# Nanobody substitutions against a hemerythrin domain protein

The target is the hemerythrin HHE cation binding domain-containing protein from Sediminibacterium.

Target sequence: MKRHIALQPLSREHHSGLLLAQLLRNDMPNYKGMPADTAGKIVYAKAYFQQTLLSHFEKEERIYEQCSGLTKELDTLLTEILAEHEALKQVFTQLDSVTTREDQLNEIGILLNDHIRKEEKQLFPMLEQYCDEALFEKFRLLL

Starting nanobody, numbered sequentially rather than by an antibody scheme: EVQLVESGGGLVQAGGSLRLSCVASGITISKGLLAWYRQPPGNERDWVATILSEWLIYADSVKGRFTVSRDNAKNTLYLQMNSLEPEDTATYYCWDYRNSIWGQGTLVTVSS

Predicted complex (target, then binder):
């Protein structure tokens, strides 16, 4: 299925987010050019958060605010999604090269992976179902 | 079957303390990503706190007053609420991210 053009920029950013999630998990292969040790993964993850992920969440939050109240089903999912944003923001801010363990990175990687897939597989299809084209044009201006 | 059951809510005066419990079954709480939410009367649910591994993450409105902990032997998540204010009045819910399961909630009423 083709993603609505207004959401395509967010979906493109999800690709690099899934690569970060893969890096942080301990049950996935490392890919070339990426850190293999915990401290290196933390440095990379903190840089990715500041340069890309935080802005990505802010863009999503701006458009999700416009969707509040459309349906009860959508509001329930948005509550879950926004809570995941807050948890991820705070955890990435608290990453520490000295005290953060590999198993903790693994849990963050799982959360990030599942969050992105929930947006792609559940949330974005609901937005495409319930938002009209006028609302999608507004999304384009807010992204 | 995954279930979360909250308890410990009640009526408390402003400035008081209360400890909420969330007993889990069907999941192992030590490996869970869990959160506390609250729903003030007539309002939407608000995020309160999250536990991920040993990270304890709090909403600004409760930071320094609320503490999350867990007892792995009892498979129970706790929310210790201190210095309660009338604005903390809400139904409090435990949430398991991985299974997308809410508990039934426990009501906390803080009187002035």
């Amino acid at each position: 299925m083709k993603r609505h053009i207004a959401l395509q920029p967010l979906s493109r950013e999800h690709h690099s987010g899934l690569l970060l999630a893969q890096l942080l998990r301990n049950d996935m292969p490392n890919y070339k050019g990426m850190p293999a040790d915990t401290a290196g993964k933390i440095v990379y993850a903190k840089a990715y958060f500041q340069q890309t992920l935080l802005s990505h969440f802010e863009k999503e939050e701006r458009i999700y605010e416009q969707c509040s109240g459309l349906t009860k089903e959508l509001d329930t999912l948005l509550t879950e999604i926004l809570a995941e944003h807050e948890a991820l923001k705070q955890v990435f801010t608290q990453l520490d090269s000295v005290t953060t363990r590999e198993d903790q990175l693994n849990e963050i990687g799982i959360l990030l992976n599942d969050h992105i897939r929930k947006e792609e597989k559940q949330l974005f299809p609901m937005l495409e179902q319930y938002c009209d084209e006028a609302l999608f044009e507004k999304f384009r201006l807010l992204l | 079957e995954v279930q979360l059951v909250e308890s410990g809510g009640g009526l408390v005066q402003a400035g008081g303390s209360l400890r909420l419990s969330c007993v889990a079954s069907g999941i192992t709480i030590s490996k869970g990503l869990l959160a506390w939410y609250r729903q003030p009367p007539g309002n939407e649910r608000d995020w309160v706190a999250t536990i991920l591994s040993e990270w304890l993450i709090y909403a600004d409105s409760v930071k320094g007053r609320f503490t999350v902990s867990r007892d792995n032997a009892k498979n129970t998540l706790y929310l210790q609420m201190n210095s309660l204010e009338p604005e903390d009045t809400a139904t409090y819910y435990c949430w398991d991210y991985r299974n997308s399961i809410w508990g039934q909630g426990t009501l906390v009423t803080v009187s002035s």

All structures and effects described here are predictions, and none has been checked by experiment.

## 1. Tyr58 to Val, Arg98 to Leu

How does the starting nanobody, the first parent, respond to Tyr58 to Val in CDR2 and Arg98 to Leu in CDR3?

Prediction: The variant ranks worse and is dropped. In the parent, the Tyr58 backbone hydrogen bonds to target Gln90, and Arg98 forms a salt bridge with target Glu107. Leucine cannot supply that charge, which may matter, but the variant cannot be placed reliably on the target.

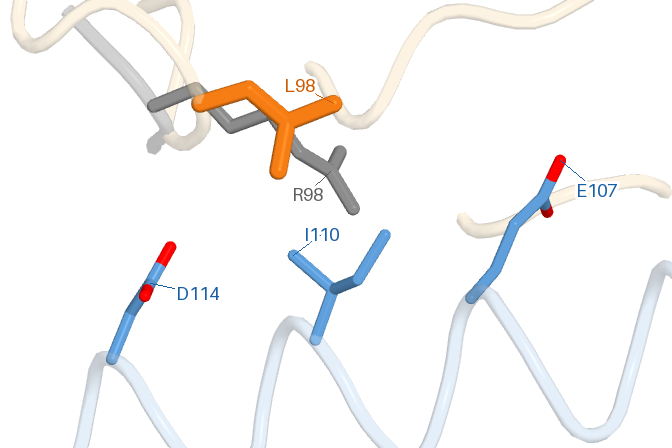
Arg98 to Leu, with the old side chain gray, the new one orange, and target Glu107, Ile110 and Asp114 blue. Each close-up shows one of several predicted models, with close polar atoms joined by dashes; the description keeps to bonds found in a majority of the models.

## 2. Ile57 to Val

What does Ile57 to Val, in CDR2, do alone?

Prediction: It is predicted to be harmless but no gain, so the parent stays. Isoleucine rests against target Gln90 and Val91, whereas valine meets Ala87 and Gln90. Elsewhere, binder Arg98 gains target Ile110, while binder Tyr97 loses target Leu111 and Asp114. Position 57 apparently tolerates a smaller nonpolar side chain.

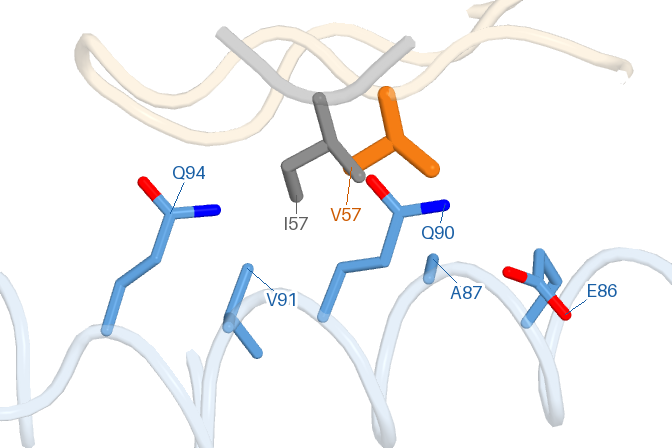
Ile57 to Val beside target Ala87, Gln90 and Val91.

## 3. Trp55 to Phe, Tyr58 to Thr

What follows from Trp55 to Phe and Tyr58 to Thr, both in CDR2?

Prediction: Predicted affinity decreases, and the parent is kept. Trp55 covers target Val91, Leu95, Thr100, Gln104 and Ile108, while Tyr58 bonds through its backbone to target Gln90. The variant has no dependable modelled position, so neither substitution can be blamed individually.

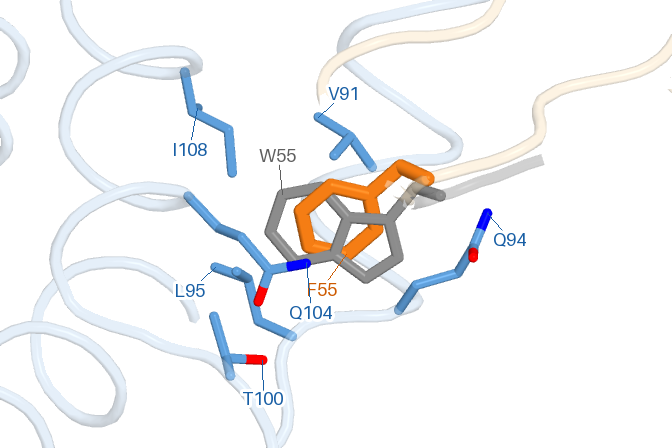
Trp55 to Phe among target Val91, Leu95, Gln104 and Ile108.

## 4. Leu33 to Tyr, Leu34 to Val, Trp55 to Phe, Ser100 to Arg

How do Leu33 to Tyr and Leu34 to Val in CDR1 fare with Trp55 to Phe and, in CDR3, Ser100 to Arg?

Prediction: The variant ranks far better and becomes the parent. Tyr33 keeps leucine's contact with target Leu111, and neither residue at 34 touches the target steadily. Phe55 retains target Val91, Gln104 and Ile108, trading Leu95 and Thr100 for Gln94, so a smaller ring seems sufficient for this partly hydrophobic patch.

Binder Ser53 now meets target Gln104 and Glu107, with a backbone hydrogen bond to the former, while binder Trp95 loses target Glu80. Arg100 replaces an unengaged serine and lies near target Lys118, a potential repulsion. These mixed changes do not single out the source of the gain.

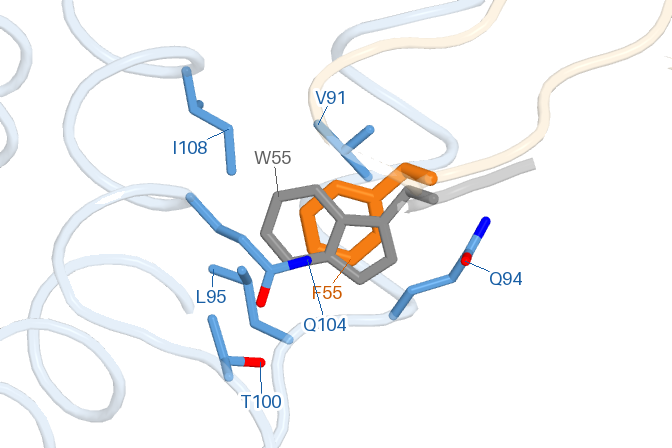
Trp55 to Phe with target Val91, Gln94, Gln104 and Ile108.

## 5. Gly32 to Glu, Tyr58 to Phe

What happens with Gly32 to Glu in CDR1 and Tyr58 to Phe?

Prediction: The pair is computed to be strongly unfavorable and is discarded. Gly32 grazes target Glu107, so glutamate could bring crowding or repulsion. Phenylalanine could in principle keep the backbone bond from Tyr58 to target Gln90, but no trustworthy complex emerges to show this.

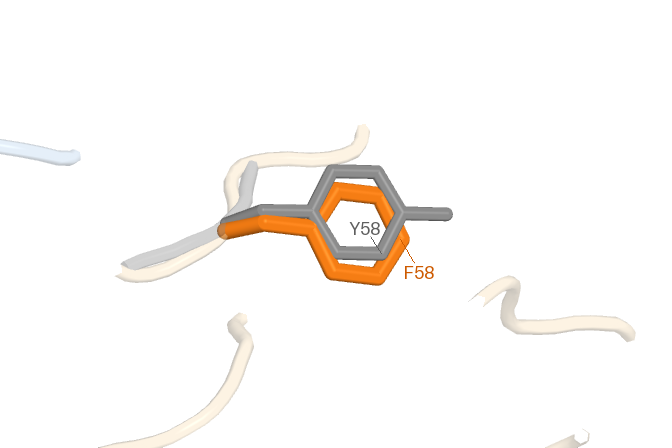
Tyr58 to Phe, overlaid on the parent's pose, with no target residue near enough to draw.

## 6. Tyr58 to Phe, Tyr97 to Val

What if Tyr58 to Phe is paired with Tyr97 to Val in CDR3?

Prediction: This is predicted to impair binding severely, and the parent stays. Tyr97 lies against target Leu111 and Asp114, and Tyr58 bonds to target Gln90; the new contacts are uncertain. Phe58 is shared with variant 5, which raises suspicion without isolating it.

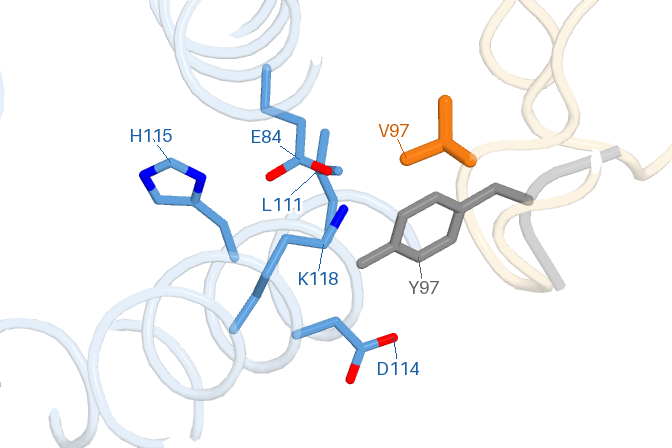
Tyr97 to Val near target Leu111, Asp114 and Lys118.

## 7. Tyr33 to His, Tyr97 to Leu

How does the nanobody take Tyr33 to His with Tyr97 to Leu?

Prediction: It ranks far worse, so neither is kept. Both tyrosines touch Leu111 on a target helix. Changing them together may disturb that packing, although the variant's placement is too doubtful to tell.

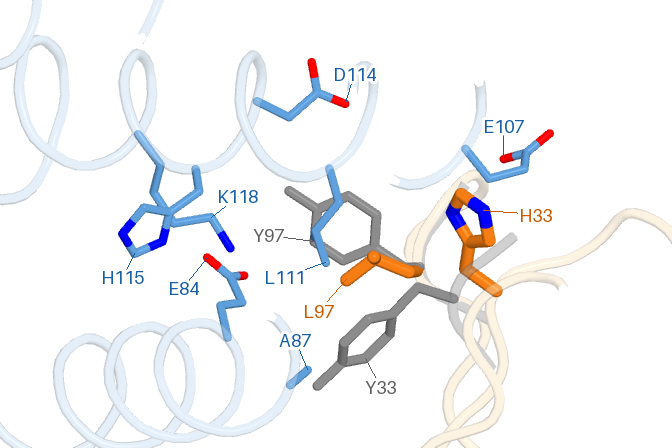
Tyr97 to Leu and Tyr33 to His, overlaid on the parent's pose, near target Glu84, Leu111 and Asp114.

## 8. Ser53 to Tyr, Ile57 to Pro

What is the effect of Ser53 to Tyr and Ile57 to Pro within CDR2?

Prediction: Predicted affinity decreases sharply, leaving the parent in place. Ser53 sits against target Gln104 and Glu107, and Ile57 against target Glu86, Ala87, Gln90 and Val91. No clear binding mode is found. Tyrosine may be too bulky, or proline may distort the backbone.

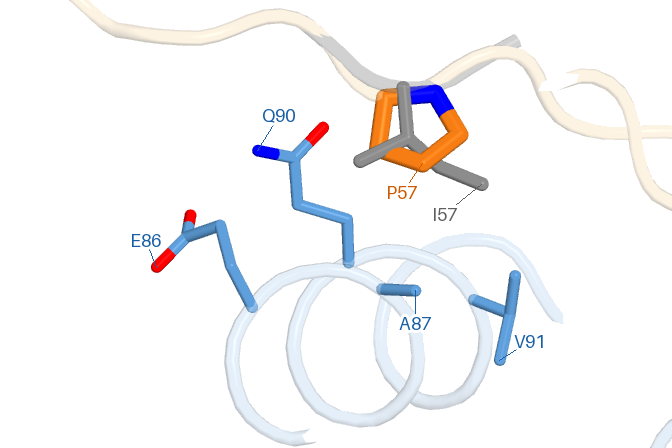
Ile57 to Pro, overlaid on the parent's pose, beside target Glu86, Ala87, Gln90 and Val91.

## 9. Lys31 to Tyr, Gly32 to Asn, Ile57 to Arg, Tyr97 to Asn

How do Lys31 to Tyr and Gly32 to Asn in CDR1 combine with Ile57 to Arg and Tyr97 to Asn?

Prediction: The set is predicted to be very harmful and is dropped. Lys31 and Gly32 only brush target Glu107, while Tyr97 meets target Leu111 and Asp114. A long, charged arginine might fit poorly where Ile57 meets target Ala87 and Val91, but without a credible complex the cause remains open.

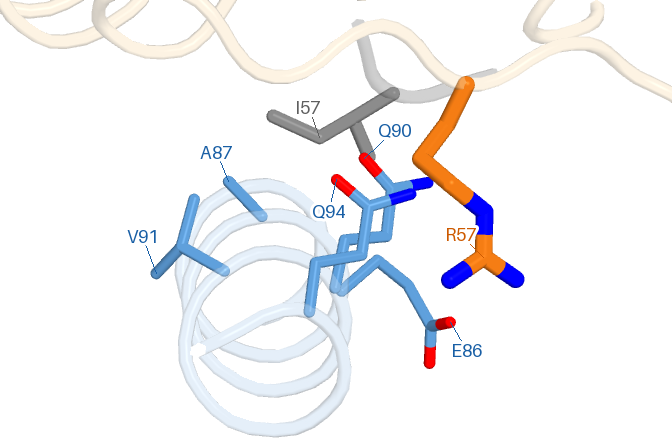
Ile57 to Arg beside target Ala87, Gln90 and Val91.

## 10. Gly32 to Asp, Phe55 to Gly, Ile57 to Phe, Tyr97 to Glu

What results from Gly32 to Asp, Phe55 to Gly, Ile57 to Phe and Tyr97 to Glu?

Prediction: The variant ranks far worse, and the parent stands. Its contacts cannot be assigned. Plausible costs include removing the ring from target Val91 and Ile108, adding bulk by target Ala87, and placing acids near target Glu107 and Asp114.

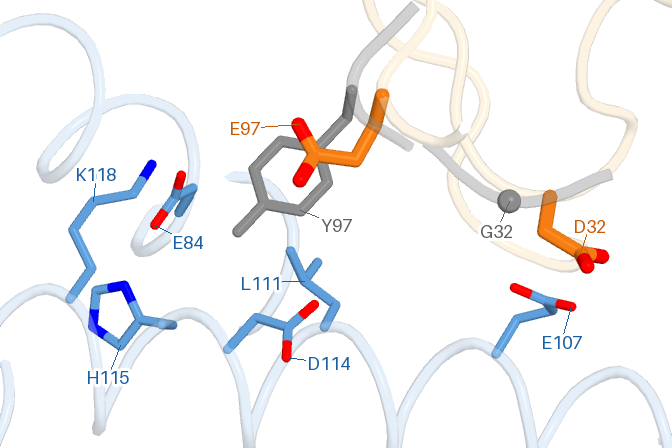
Tyr97 to Glu and Gly32 to Asp, overlaid on the parent's pose, near target Glu84, Glu107 and Asp114.

## 11. Glu54 to Gln, Tyr58 to Ser

How do Glu54 to Gln and Tyr58 to Ser, in CDR2, affect the design?

Prediction: They are computed to be highly unfavorable and are not retained. Glu54 forms a salt bridge with Arg101 in a target loop, which neutral glutamine cannot reproduce. Replacing Tyr58, the partner of target Gln90, may also contribute. The bound arrangement is unresolved.

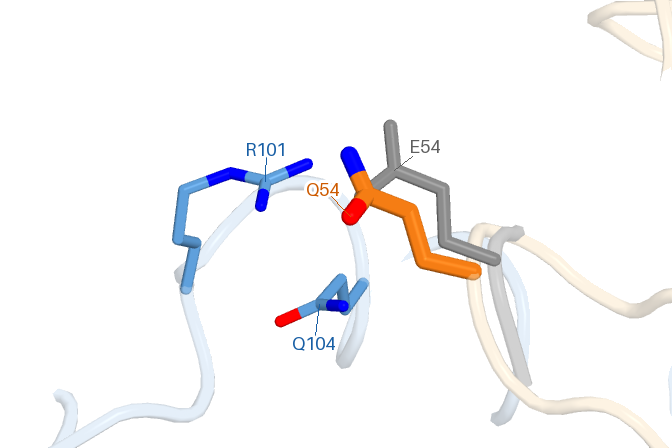
Glu54 to Gln with target Arg101 and Gln104.

## 12. Phe55 to Ala, Ile57 to Thr

What comes of Phe55 to Ala with Ile57 to Thr?

Prediction: A large decrease in predicted affinity leaves the parent unchanged. Both original residues touch target Val91, and Phe55 also reaches target Ile108. Losing the ring and adding a hydroxyl probably weakens this hydrophobic cover, though the variant yields no reliable structure with the target.

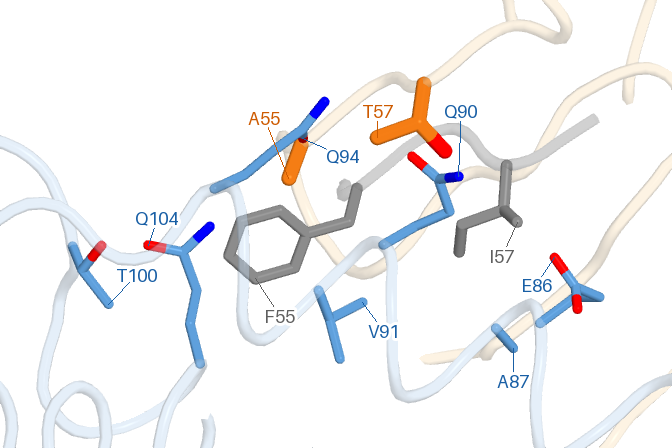
Phe55 to Ala and Ile57 to Thr near target Ala87, Val91 and Gln104.

## 13. Tyr97 to Asn

What does Tyr97 to Asn do by itself?

Prediction: It is predicted to improve binding, giving a new parent. Tyrosine leaned on target Leu111 and Asp114, whereas asparagine only skims target Glu84, Leu111 and Lys118. Backbone hydrogen bonds from binder Ser53 to target Gln104 and binder Tyr58 to target Gln90 also disappear, so the contacts do not explain the gain. A small, neutral polar residue may suit these charged surroundings. The loss in variant 9 therefore probably involves its other substitutions.

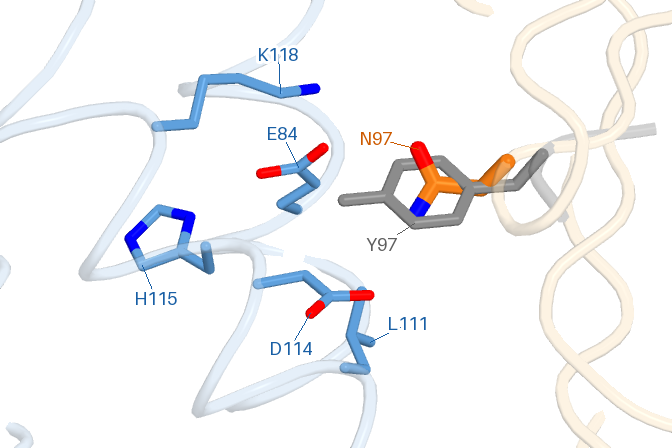
Tyr97 to Asn among target Glu84, Leu111, Asp114 and Lys118.

## 14. Lys31 to Arg, Tyr33 to Asp, Ser53 to Tyr, Tyr58 to Gln

Where do Lys31 to Arg, Tyr33 to Asp, Ser53 to Tyr and Tyr58 to Gln leave the design?

Prediction: It ranks far worse and is set aside. In the parent, Tyr33 contacts target Glu84 and Leu111, Ser53 contacts target Gln104 and Glu107, and Lys31 and Tyr58 touch only lightly. Aspartate could sacrifice packing and repel target Glu84, but no convincing complex supports a single cause.

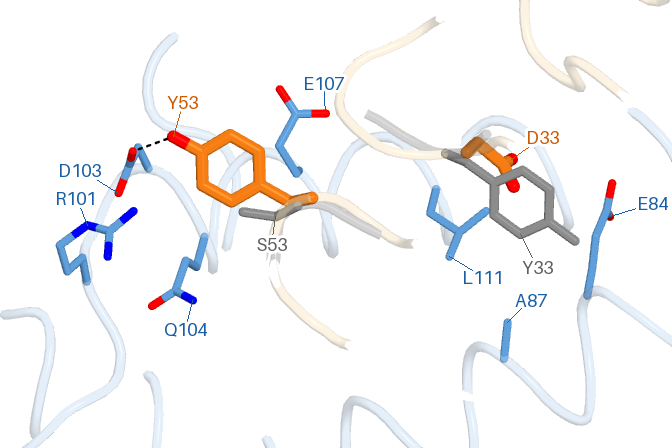
Ser53 to Tyr and Tyr33 to Asp with target Glu84, Gln104, Glu107 and Leu111.

## 15. Leu52 to Ile, Ile57 to Ala

How do Leu52 to Ile and Ile57 to Ala, both in CDR2, perform?

Prediction: Predicted affinity increases, and both are carried forward. Ile52 keeps target Glu107, Ile108 and Leu111 but gives up Val91. Ala57 keeps target Ala87 and Gln90 but gives up Glu86. Meanwhile, binder Tyr37, Thr50 and Phe55 gain target Ala83, Ala87 and Leu95, respectively. The reshaped pair may let neighboring residues settle closer, though neither substitution is tested alone.

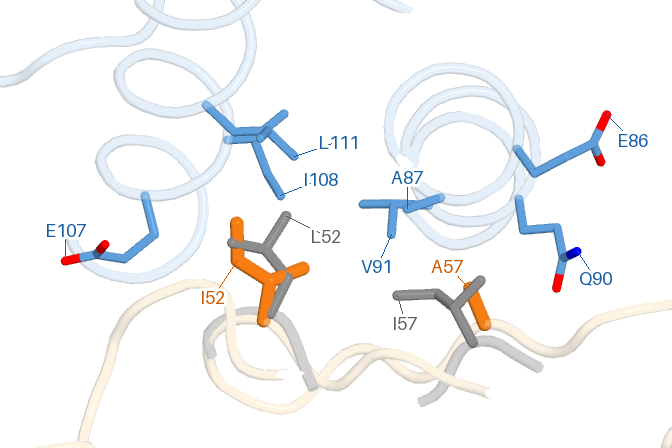
Leu52 to Ile and Ile57 to Ala with target Ala87, Gln90, Ile108 and Leu111.

## 16. Gly32 to Ala, Tyr33 to Arg, Leu56 to Gln, Arg100 to Asn

What follows from Gly32 to Ala, Tyr33 to Arg, Leu56 to Gln and Arg100 to Asn, spanning all three CDRs?

Prediction: The combination is computed to be unfavorable, so the parent stays. Arg33 keeps target Leu111 and forms a salt bridge with Asp114, but loses tyrosine's contact with Glu84, which now hydrogen bonds to binder Asn97. Gln56 preserves the backbone bond to target Gln94.

However, Asn100 gives up a salt bridge to target Glu80, Ala32 and Lys31 lose contact with target Glu107, and framework Tyr37 loses target Thr79 and Ala83. These losses appear to outweigh the new bonds and the removal of a positive charge near target Lys118.

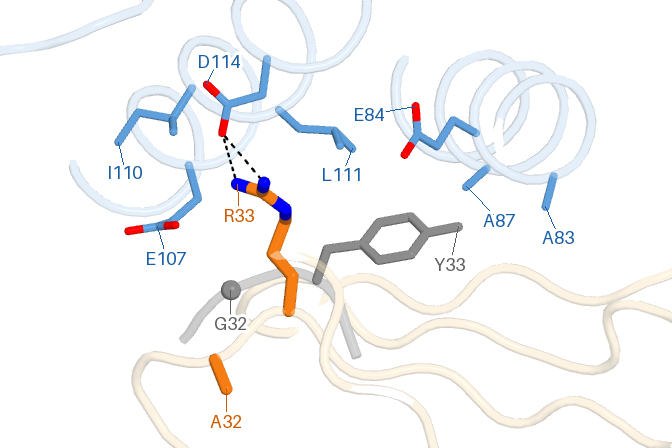
Tyr33 to Arg and Gly32 to Ala near target Glu84, Glu107, Leu111 and Asp114.

## 17. Ile52 to Leu, Ser53 to Val, Phe55 to Met, Asn97 to Phe

How does the parent respond to Ile52 to Leu, Ser53 to Val, Phe55 to Met and Asn97 to Phe?

Prediction: These are predicted to impair binding greatly and are discarded. Leu52 trades target Leu111 for Val91, Val53 adds a backbone bond to target Gln104, and Met55 loses target Leu95 and Ile108. Phe97 packs more extensively than asparagine, against target Glu84, Ala87, Leu88 and Leu111. The nanobody shifts, moving its Tyr33 from target Glu84 toward Ala87, Gln90 and Val91. The added local contacts may come at the expense of overall fit.

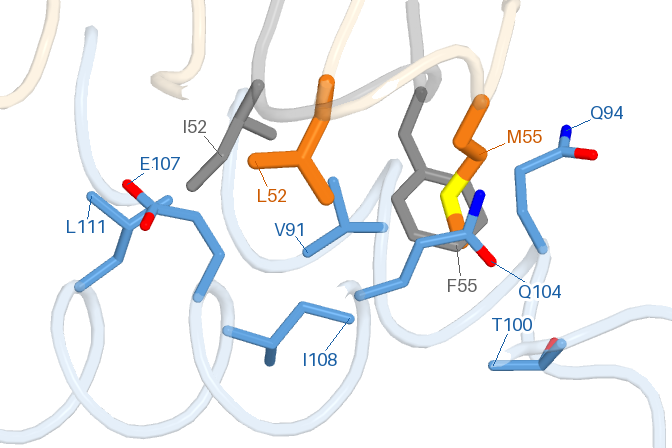
Phe55 to Met and Ile52 to Leu with target Val91, Gln104, Ile108 and Leu111.

## 18. Gly32 to Asp, Ser53 to Lys

What do Gly32 to Asp and Ser53 to Lys do together?

Prediction: The variant ranks far worse, and the parent is kept. Lys53 retains serine's contacts and adds a salt bridge to target Asp103, while Asp32 lacks even glycine's light touch on target Glu107. Binder Lys31 and Tyr37 lose target Glu107 and Thr79, respectively, and binder Glu54 loses its hydrogen bond to target Gln104. The new bridge apparently cannot compensate.

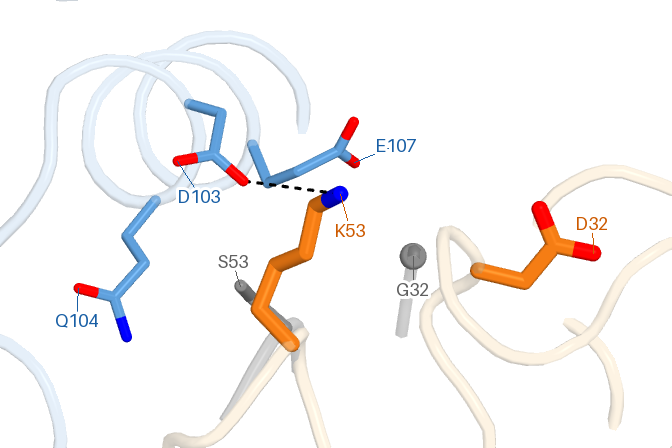
Ser53 to Lys and Gly32 to Asp beside target Asp103, Gln104 and Glu107.

## The resulting design

Variant 15 is the overall best, ranking far better than the start, with a confidently predicted interface. It carries Leu33 to Tyr, Leu34 to Val, Leu52 to Ile, Trp55 to Phe, Ile57 to Ala, Tyr97 to Asn and Ser100 to Arg.

Its sequence: EVQLVESGGGLVQAGGSLRLSCVASGITISKGYVAWYRQPPGNERDWVATIISEFLAYADSVKGRFTVSRDNAKNTLYLQMNSLEPEDTATYYCWDNRNRIWGQGTLVTVSS

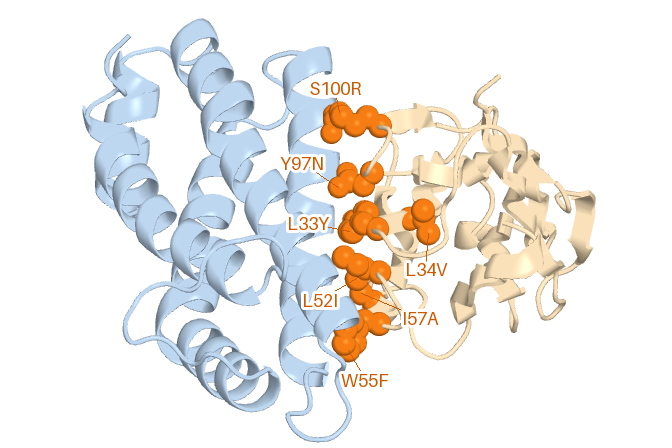
The whole final complex, with the target pale blue, the nanobody pale orange and side chains that differ from the start as orange spheres.

## What this target wants from a binder

The predictions favor an interface centered on CDR2. Binder position 55 suits an aromatic ring over target Val91, Leu95 and Ile108, position 52 a branched hydrophobic residue against Ile108 and Leu111, and position 57 a small nonpolar one by Ala87. Around these, binder Ser53 stays compact, acidic Glu54 pairs with target Arg101, and the backbones of binder Leu56 and Tyr58 bond to target Gln94 and Gln90.

Outside CDR2, the favored binder has Tyr33 on target Glu84 and Leu111, Arg100 paired with target Glu80, and framework Tyr37 and Trp47 around target Ala83. Asparagine in place of binder Tyr97 is the only gain isolated to one substitution.

The predictions discourage enlarging binder Gly32 or Ser53, removing the ring at 55 or the charge at 54, putting bulk or proline at 57, and replacing Tyr33 or Tyr58. Each of these cautions rests on combined substitutions. A new salt bridge also appears to be a poor trade when established contacts are lost with it.